# Fitting a nanobody to a helical surface of a DUF6714 protein

A protein surface that mixes oily and polar side chains poses a chemical problem: a binder must cover the nonpolar groups without crowding them or stranding polar ones away from water. Here that surface was a largely helical site on a DUF6714 family protein from Burkholderia multivorans, and the binder was a nanobody. All structures and binding effects described here were predicted, not measured.

Target sequence: MKIDFSVFDNHFFPSGEPIGYGGGIEPRDVEDFFRRRRRFDVTLGDLNNVYEHDPSACLEFMLPRAFAFFLPAFMQISILDYEEADVISDTVVYRLCDMAKGRADDNLSAVLSSYTHEQLEVIPNFFGNEQNRMETLQSRFGF

Starting nanobody: QVQLQESGGGLVQPGGSLRLSCAASGTTSNLVYMGWYRQAPGKERELVASIFGPIVTNYAESVEGRFTISRDNVKNTLYLQMNSLKPEDTAMYYCRDEVTKSWGQGTQVTVSS

Predicted complex (target, then binder):
């Protein structure tokens, strides 16, 4: 099914609000990398070649508002670059499921509460494209 | 604003079964993250079951193995199948949209011999 990411605008995350958790090298590098990019300027090429750490971990170091903001970009990468973005796709699905299972510090309800109705439709459509991955992760991680 | 309407409650004997329904209308989360809660007289409202995406479910320990949460996105309806009902399951049952934080009005379930 084709997912309409145009329901999310392509803007910079608001200045003055932090992206990464403070303290530590990786959250700081998340801050620096994503601060300089609009939502959909984030590409697989930049994640693999410019971001200095494991790109599959980026979302885990984001504060909840930044996570909600950039999540659509990671979903889009997962769909458009499916073969090359495999580990990133796993992380998107795993992170959402982990939050829903109550195993993460972040509240899934709070993350999703900023989305409009049209934006929320991206979530079930994304899971429809990732059904094999969902089943694999459910088996491995007990979702 | 989302509106949630529960139905399917009633009086049932111990060991019996009921299926609760929660019809959603208005602006919803597309049922992406939903929960069933219950409140017995004099007690606080407690989570019974929740569902996120196609496969992530949570159950209270007291109902695991007996209750099943599910949804039908075509009908825009959340369900709670309750089997092997016990008197301690007697409560007002509420559905909740966990994204919008909206509550339904509740449906009464009474399990008595």
């Amino acid at each position: 099914m084709k997912i309409d990411f145009s329901v999310f605008d392509n803007h910079f995350f608001p200045s003055g609000e932090p992206i990464g958790y403070g303290g530590g090298i990786e959250p700081r590098d998340v801050e620096d990398f994503f601060r300089r990019r609009r939502r959909f300027d984030v590409t697989l090429g930049d994640l693999n070649n410019v971001y200095e750490h494991d790109p599959s971990a980026c979302l885990e170091f984001m504060l909840p508002r930044a996570f909600a903001f950039f999540l659509p970009a990671f979903m889009q990468i997962s769909i458009l670059d499916y073969e090359e973005a495999d580990v990133i796709s796993d992380t998107v699905v795993y992170r959402l499921c982990d939050m829903a299972k109550g195993r993460a510090d972040d509240n899934l309800s709070a993350v999703l509460s900023s989305y409009t109705h049209e934006q929320l439709e991206v979530i079930p459509n994304f899971f429809g494209n990732e059904q094999n991955r969902m089943e694999t992760l459910q088996s491995r991680f007990g979702f | 604003q989302v509106q949630l309407q529960e139905s399917g409650g009633g009086l049932v004997q111990p060991g019996g079964s009921l299926r609760l329904s929660c019809a959603a209308s208005g602006t919803t989360s597309n049922l992406v993250y939903m929960g069933w809660y219950r409140q017995a007289p004099g007690k606080e409202r407690e989570l019974v079951a929740s569902i996120f995406g196609p496969i992530v479910t949570n159950y209270a320990e007291s109902v695991e193995g007996r209750f099943t949460i599910s949804r039908d996105n075509v009908k825009n309806t959340l369900y709670l199948q309750m089997n092997s009902l016990k008197p301690e399951d007697t409560a007002m049952y509420y559905c909740r949209d966990e994204v919008t934080k909206s509550w339904g009005q509740g449906t009464q379930v009474t399990v008595s011999s």

Residues are numbered sequentially along each chain, not by an antibody scheme. Each candidate was made from, and compared with, the best design so far, called the parent sequence.

## 1. Val99→Asn

With the parent sequence as the baseline, Val99→Asn in CDR3 lowered predicted affinity. Valine had rested against the target's Leu112 and Leu120, whereas the asparagine form could not be placed with confidence. Leucine side chains offer an amide no hydrogen-bond partner, which may explain the loss.

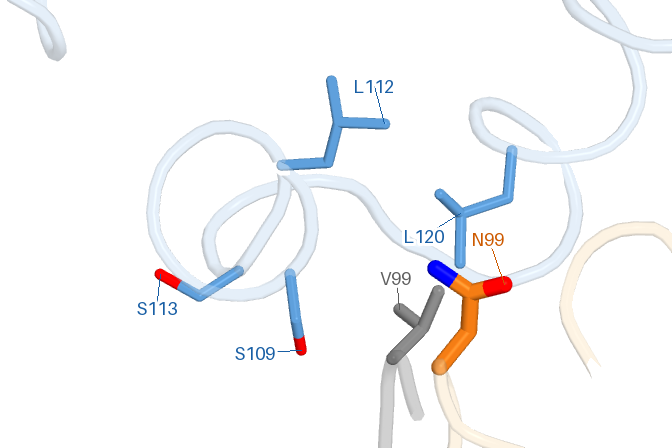
Val99→Asn beside target Leu112 and Leu120, with the old side chain gray, the new one orange and target residues blue. Each close-up shows one of several predicted models, with close polar atoms joined by dashes; the description keeps to bonds found in a majority of the models.

## 2. Val99→Leu

The Val99→Leu form was predicted to perform on a par with the parent sequence. Leucine met the target's Ile123 instead of Leu112 and Leu120, while the binder's Thr28 and Asn30 lost hold of target His117 and Glu121, respectively. The longer hydrocarbon seemed to trade contacts without profit, so valine stayed.

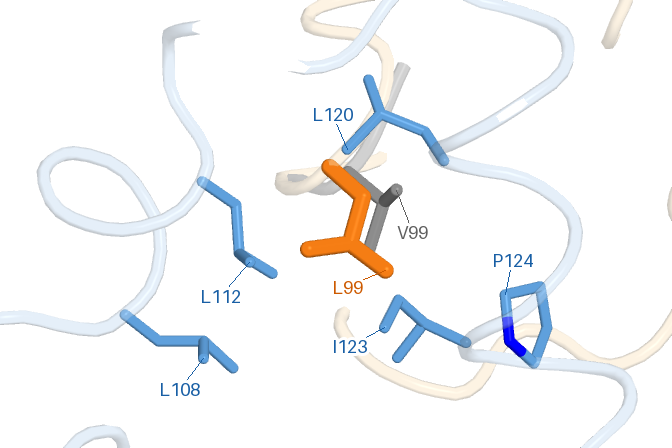
Val99→Leu near target Leu112, Leu120 and Ile123, with the old binder laid onto the new pose.

## 3. Val32→Trp

With Val32→Trp in CDR1, the binder was expected to underperform the parent sequence. Valine had lain against the target's Ile123; tryptophan yielded no reliable pose. Both are hydrophobic, so the bulk of the indole was the likelier problem.

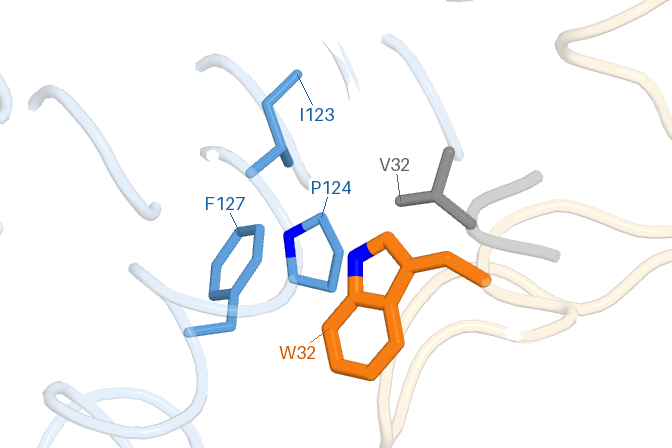
Val32→Trp near target Ile123, Pro124 and Phe127.

## 4. Phe52→Ile

Phe52→Ile in CDR2 reduced computed affinity relative to the parent sequence. The ring had spanned the target's Leu96, Ala100, Leu108, Ile123 and Phe127, and its replacement left the binding mode uncertain. A shorter, branched side chain probably could not fill this broad nonpolar patch.

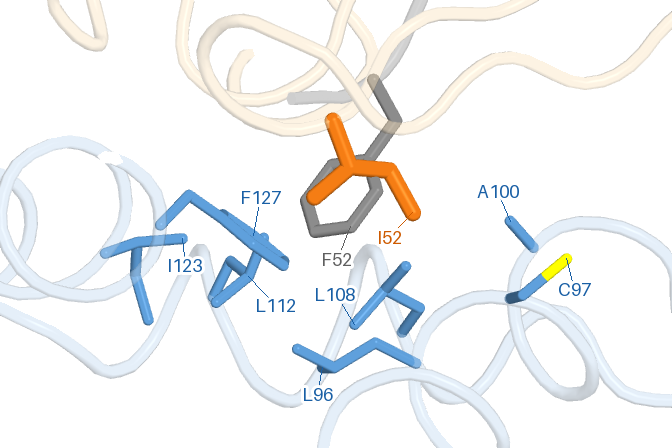
Phe52→Ile among target Leu96, Ala100, Leu108, Ile123 and Phe127.

## 5. Thr57→Ile

In the prediction, the Thr57→Ile form did about as well as the parent sequence. This CDR2 position kept its backbone hydrogen bond to target Lys101, and isoleucine added packing against that lysine and Ala100. Neighboring Ile55 reached target Phe143, but the binder's Thr27, Tyr33 and Pro54 each gave up some contact. Gains and losses apparently canceled.

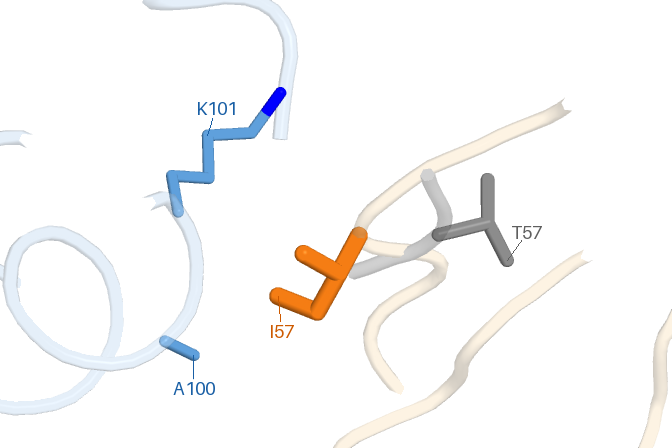
Thr57→Ile beside target Ala100 and Lys101.

## 6. Pro54→Asp

A binder carrying Pro54→Asp in CDR2 was expected to track the parent sequence closely. Proline had touched the target's Phe127 and Met134, while aspartate made no lasting contact. The proline's packing therefore seemed dispensable, and the carboxylate may have remained in water.

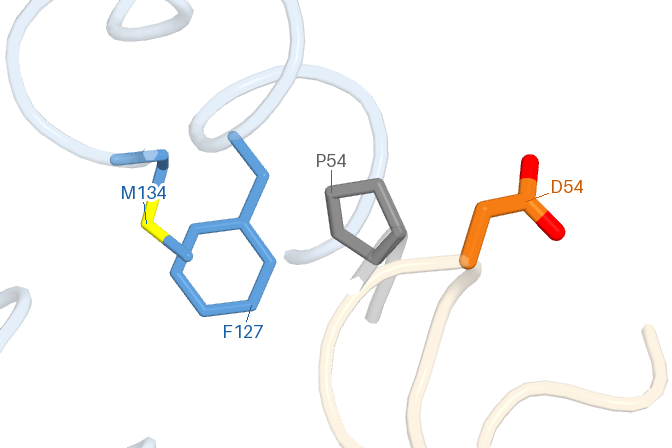
Pro54→Asp near target Phe127 and Met134.

## 7. Gly53→Glu

Gly53→Glu, also in CDR2, held predicted affinity at the level of the parent sequence. Glycine had only grazed target Phe127; glutamate lay along Ile123, Pro124 and Phe127, although the binder's Asn30 slipped off target Glu121. There was room for a side chain, but placing a charge on nonpolar surface may have offset the new packing.

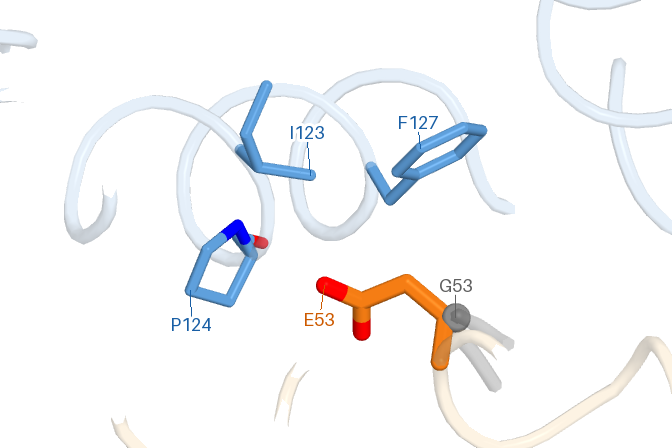
Gly53→Glu beside target Ile123, Pro124 and Phe127.

## 8. Gly53→Leu

The Gly53→Leu form was predicted to perform better than the parent sequence and was carried forward. Where glycine had made almost no contact, leucine settled on the target's Pro124 and Phe127. The binder's own Lys101 gained a hydrogen bond to target Ser109, while Pro54 left target Phe127 and Met134. Leucine plausibly covered much the same surface as glutamate without the cost of stripping water from a charge.

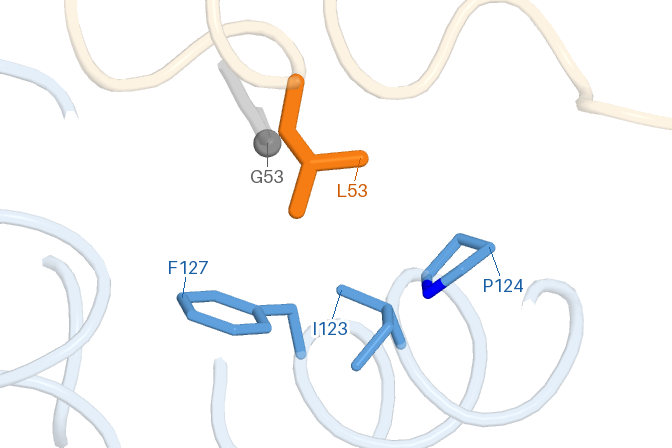
Gly53→Leu beside target Ile123, Pro124 and Phe127.

## 9. Leu53→Phe

With Leu53→Phe included, the binder was expected to fall short of the new parent sequence. The ring kept target Pro124 but lost Phe127. The binder's Pro54 regained its earlier contacts, and its Lys101 lost the bond to target Ser109. Hydrophobicity alone was apparently not enough; leucine's shape may have fitted better than a flat ring.

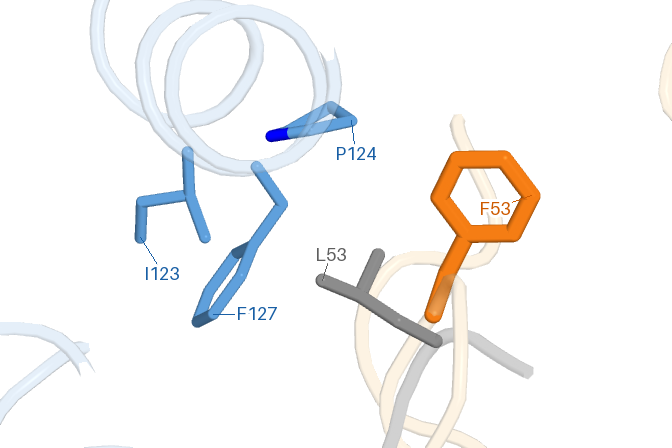
Leu53→Phe near target Ile123, Pro124 and Phe127.

## 10. Phe52→Leu

Taking the parent sequence as the baseline, Phe52→Leu weakened predicted binding. Leucine retained the target's Ala100, Leu108 and Phe127 but missed Leu96 and Ile123. The binder's Leu53 also left target Pro124, and Val56 left target Ala100 and Lys101, though Pro54 picked up Phe127. Together with the isoleucine result, this suggested that the full ring was needed to seat CDR2.

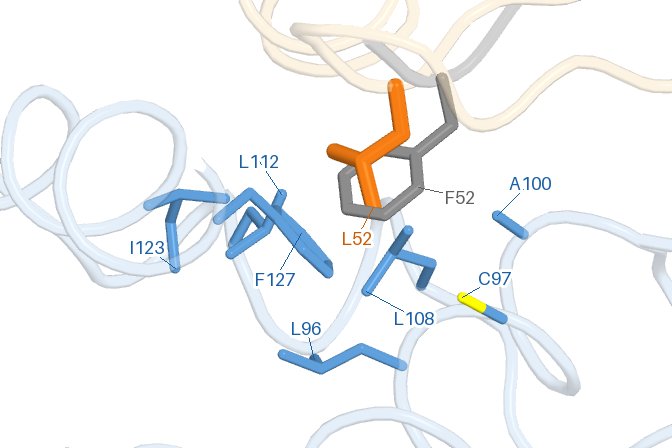
Phe52→Leu among target Leu96, Ala100, Leu108, Ile123 and Phe127.

## 11. Ser29→Arg

The Ser29→Arg form was computed to bind about as well as the parent sequence. Old and new side chains at this CDR1 position merely brushed the target's His117 and Glu121. Arginine can pair with glutamate, but proximity alone produced no salt bridge here.

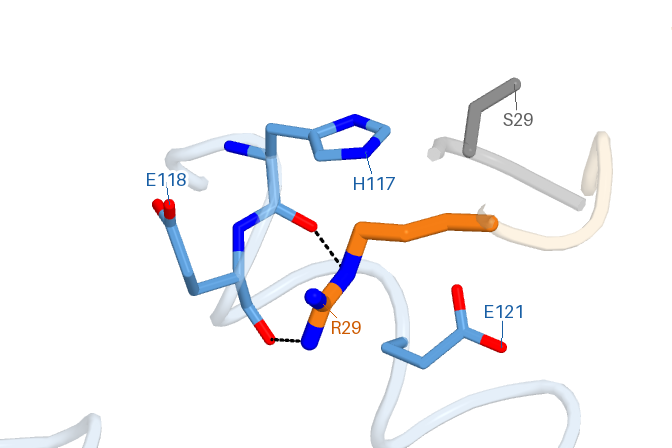
Ser29→Arg near target His117, Glu118 and Glu121, with the old binder laid onto the new pose.

## 12. Ile55→Tyr

With Ile55→Tyr in CDR2, the binder was expected to outbind the parent sequence, and the edit was kept. Isoleucine had leaned on the target's Phe127, Met134 and Gln138. Tyrosine preserved the packing on Phe127 and Met134, and its backbone now hydrogen-bonded to Gln138. Aromatic rings pair well with phenylalanine and methionine, and this one may also have positioned the main chain for that bond.

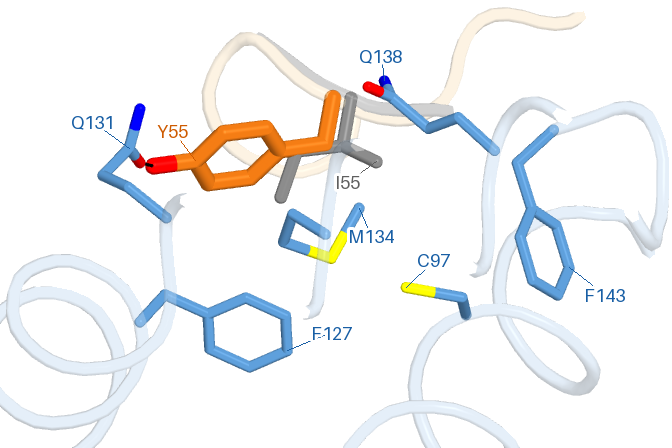
Ile55→Tyr near target Phe127, Met134 and Gln138.

## 13. Thr28→Asn

Thr28→Asn in CDR1 left predicted affinity close to that of the parent sequence. Threonine's backbone had hydrogen-bonded to target His117, which asparagine scarcely touched. That bond probably contributed little, as is common where water competes for the same groups.

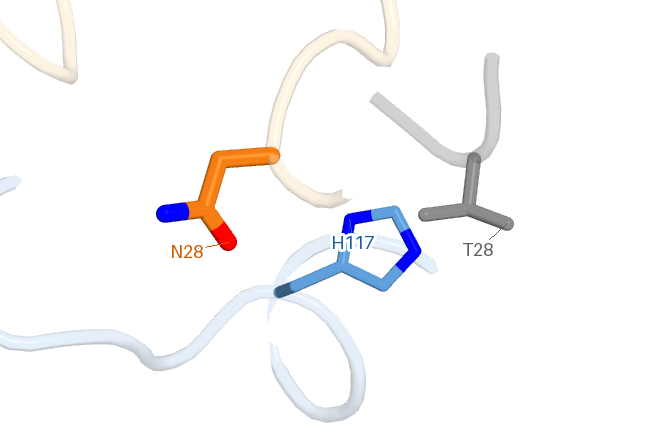
Thr28→Asn beside target His117, with the old binder laid onto the new pose.

## 14. Asn30→His

The Asn30→His form was predicted to be level with the parent sequence. In the parent, this CDR1 asparagine had only skimmed target Glu121; histidine packed against it and formed a hydrogen bond, while the binder's Val32 gained target Leu120. The new bond may simply have replaced ones to water, and asparagine was retained.

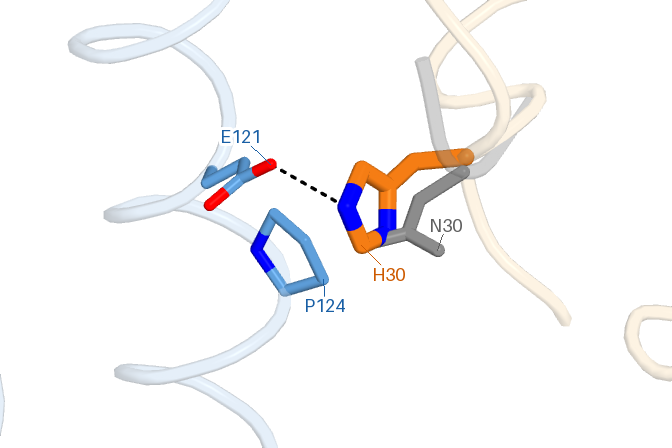
Asn30→His near target Glu121 and Pro124.

## 15. Val99→Trp

A binder bearing Val99→Trp was expected to trail the parent sequence. Tryptophan kept valine's target partners, Leu112 and Leu120, and added Leu108, Ser109 and Ile123. The binder's Tyr55 gained packing on target Gln138, but Phe52 lost target Leu96. The large indole may have nudged that important ring from its seat, so broader contact need not mean a better fit.

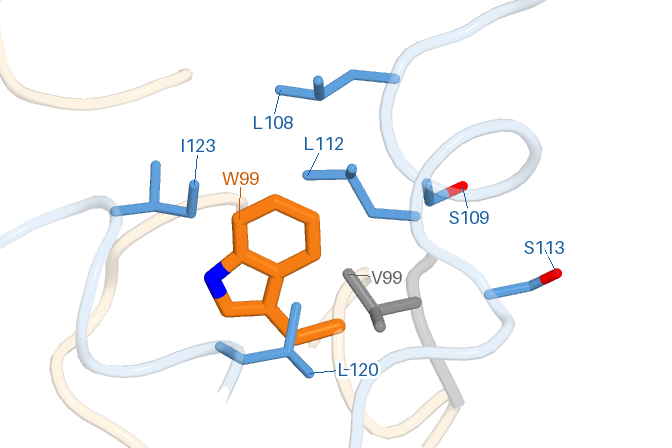
Val99→Trp among target Leu108, Ser109, Leu112, Leu120 and Ile123.

## 16. Tyr33→Val

Tyr33→Val in CDR1 raised predicted affinity above that of the parent sequence and was carried forward. Valine touched the same target residues as tyrosine, Leu108 and Ser109. The binder's Val99 gained contact with Ser109, while its Glu98 lost a backbone hydrogen bond to that serine. These shifts do not clearly explain the gain, though a smaller side chain may have eased crowding.

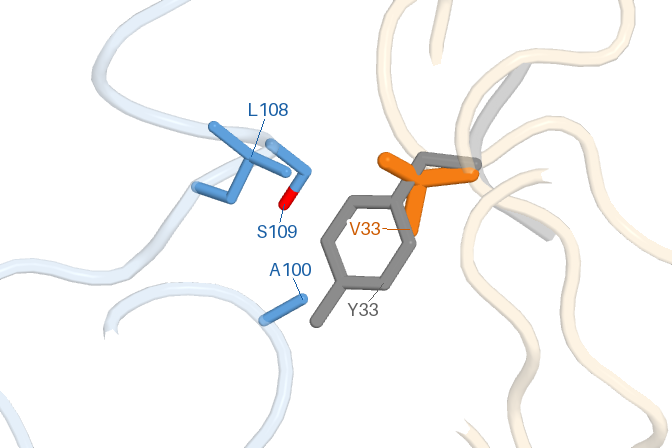
Tyr33→Val near target Ala100, Leu108 and Ser109.

## 17. Val99→Tyr

The Val99→Tyr form was predicted to perform worse than the parent sequence. Tyrosine kept target Leu120, packed on target Tyr115 and hydrogen-bonded to its backbone, but abandoned Ser109 and Leu112. The binder's Val33 also lost target Ser109. As with tryptophan, a large ring here seemed to reach new partners at the expense of the existing fit.

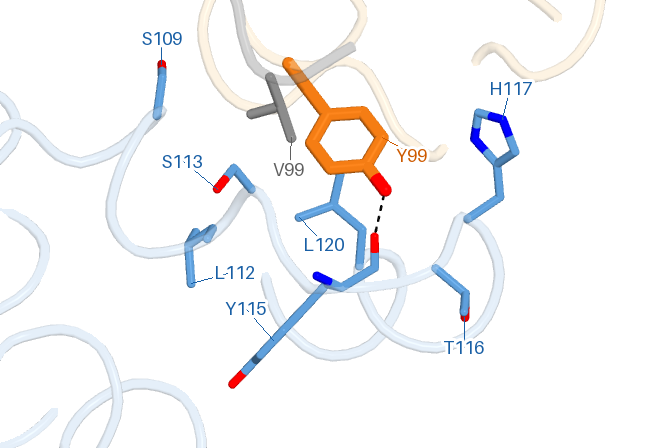
Val99→Tyr near target Ser109, Leu112, Tyr115 and Leu120.

## The resulting design

The best design overall was candidate 16, combining Tyr33→Val/Gly53→Leu/Ile55→Tyr. It was predicted to bind far better than the starting nanobody, with moderate confidence in the modelled interface.

Final sequence: QVQLQESGGGLVQPGGSLRLSCAASGTTSNLVVMGWYRQAPGKERELVASIFLPYVTNYAESVEGRFTISRDNVKNTLYLQMNSLKPEDTAMYYCRDEVTKSWGQGTQVTVSS

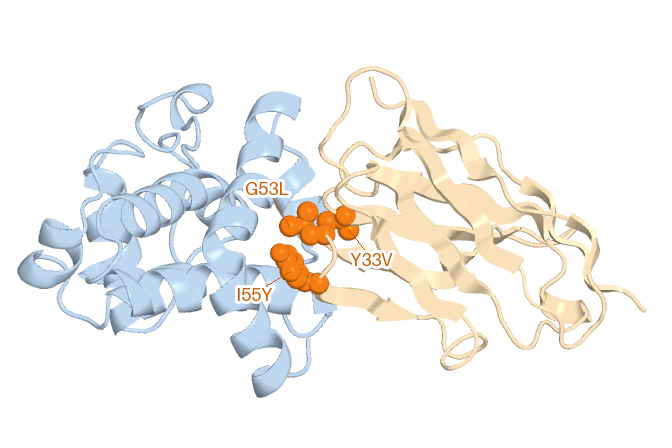
The whole final complex, with the target pale blue, the binder pale orange and side chains that differ from the start shown as orange spheres.

## What this target wants from a binder

The predictions favored an interface led by CDR2. Binder Phe52 filled the patch formed by target Leu96, Ala100, Leu108, Ile123 and Phe127. Beside it, position 53 did best with leucine against target Ile123, Pro124 and Phe127, and position 55 with tyrosine against Phe127, Met134 and Gln138. The binder's Val56 added nonpolar packing, while Thr57 and Asn58 made backbone-mediated hydrogen bonds to target Lys101 and Ala100, respectively; Val56 and Asn58 were never varied.

In the other loops, the predictions favored compact hydrophobic side chains: valine at binder position 32 against target Leu120 and Ile123, at 33 against Leu108 and Ser109, and at 99 against Leu112 and Leu120, where leucine was also tolerated.

They argued against replacing Phe52 with a smaller aliphatic residue, putting large rings at binder positions 32, 33, 53 or 99, or putting asparagine at 99. The edits tried at 28, 29, 30, 54 and 57 made little predicted difference. What the models favored was nonpolar side chains matched in size and shape to the surface beneath them.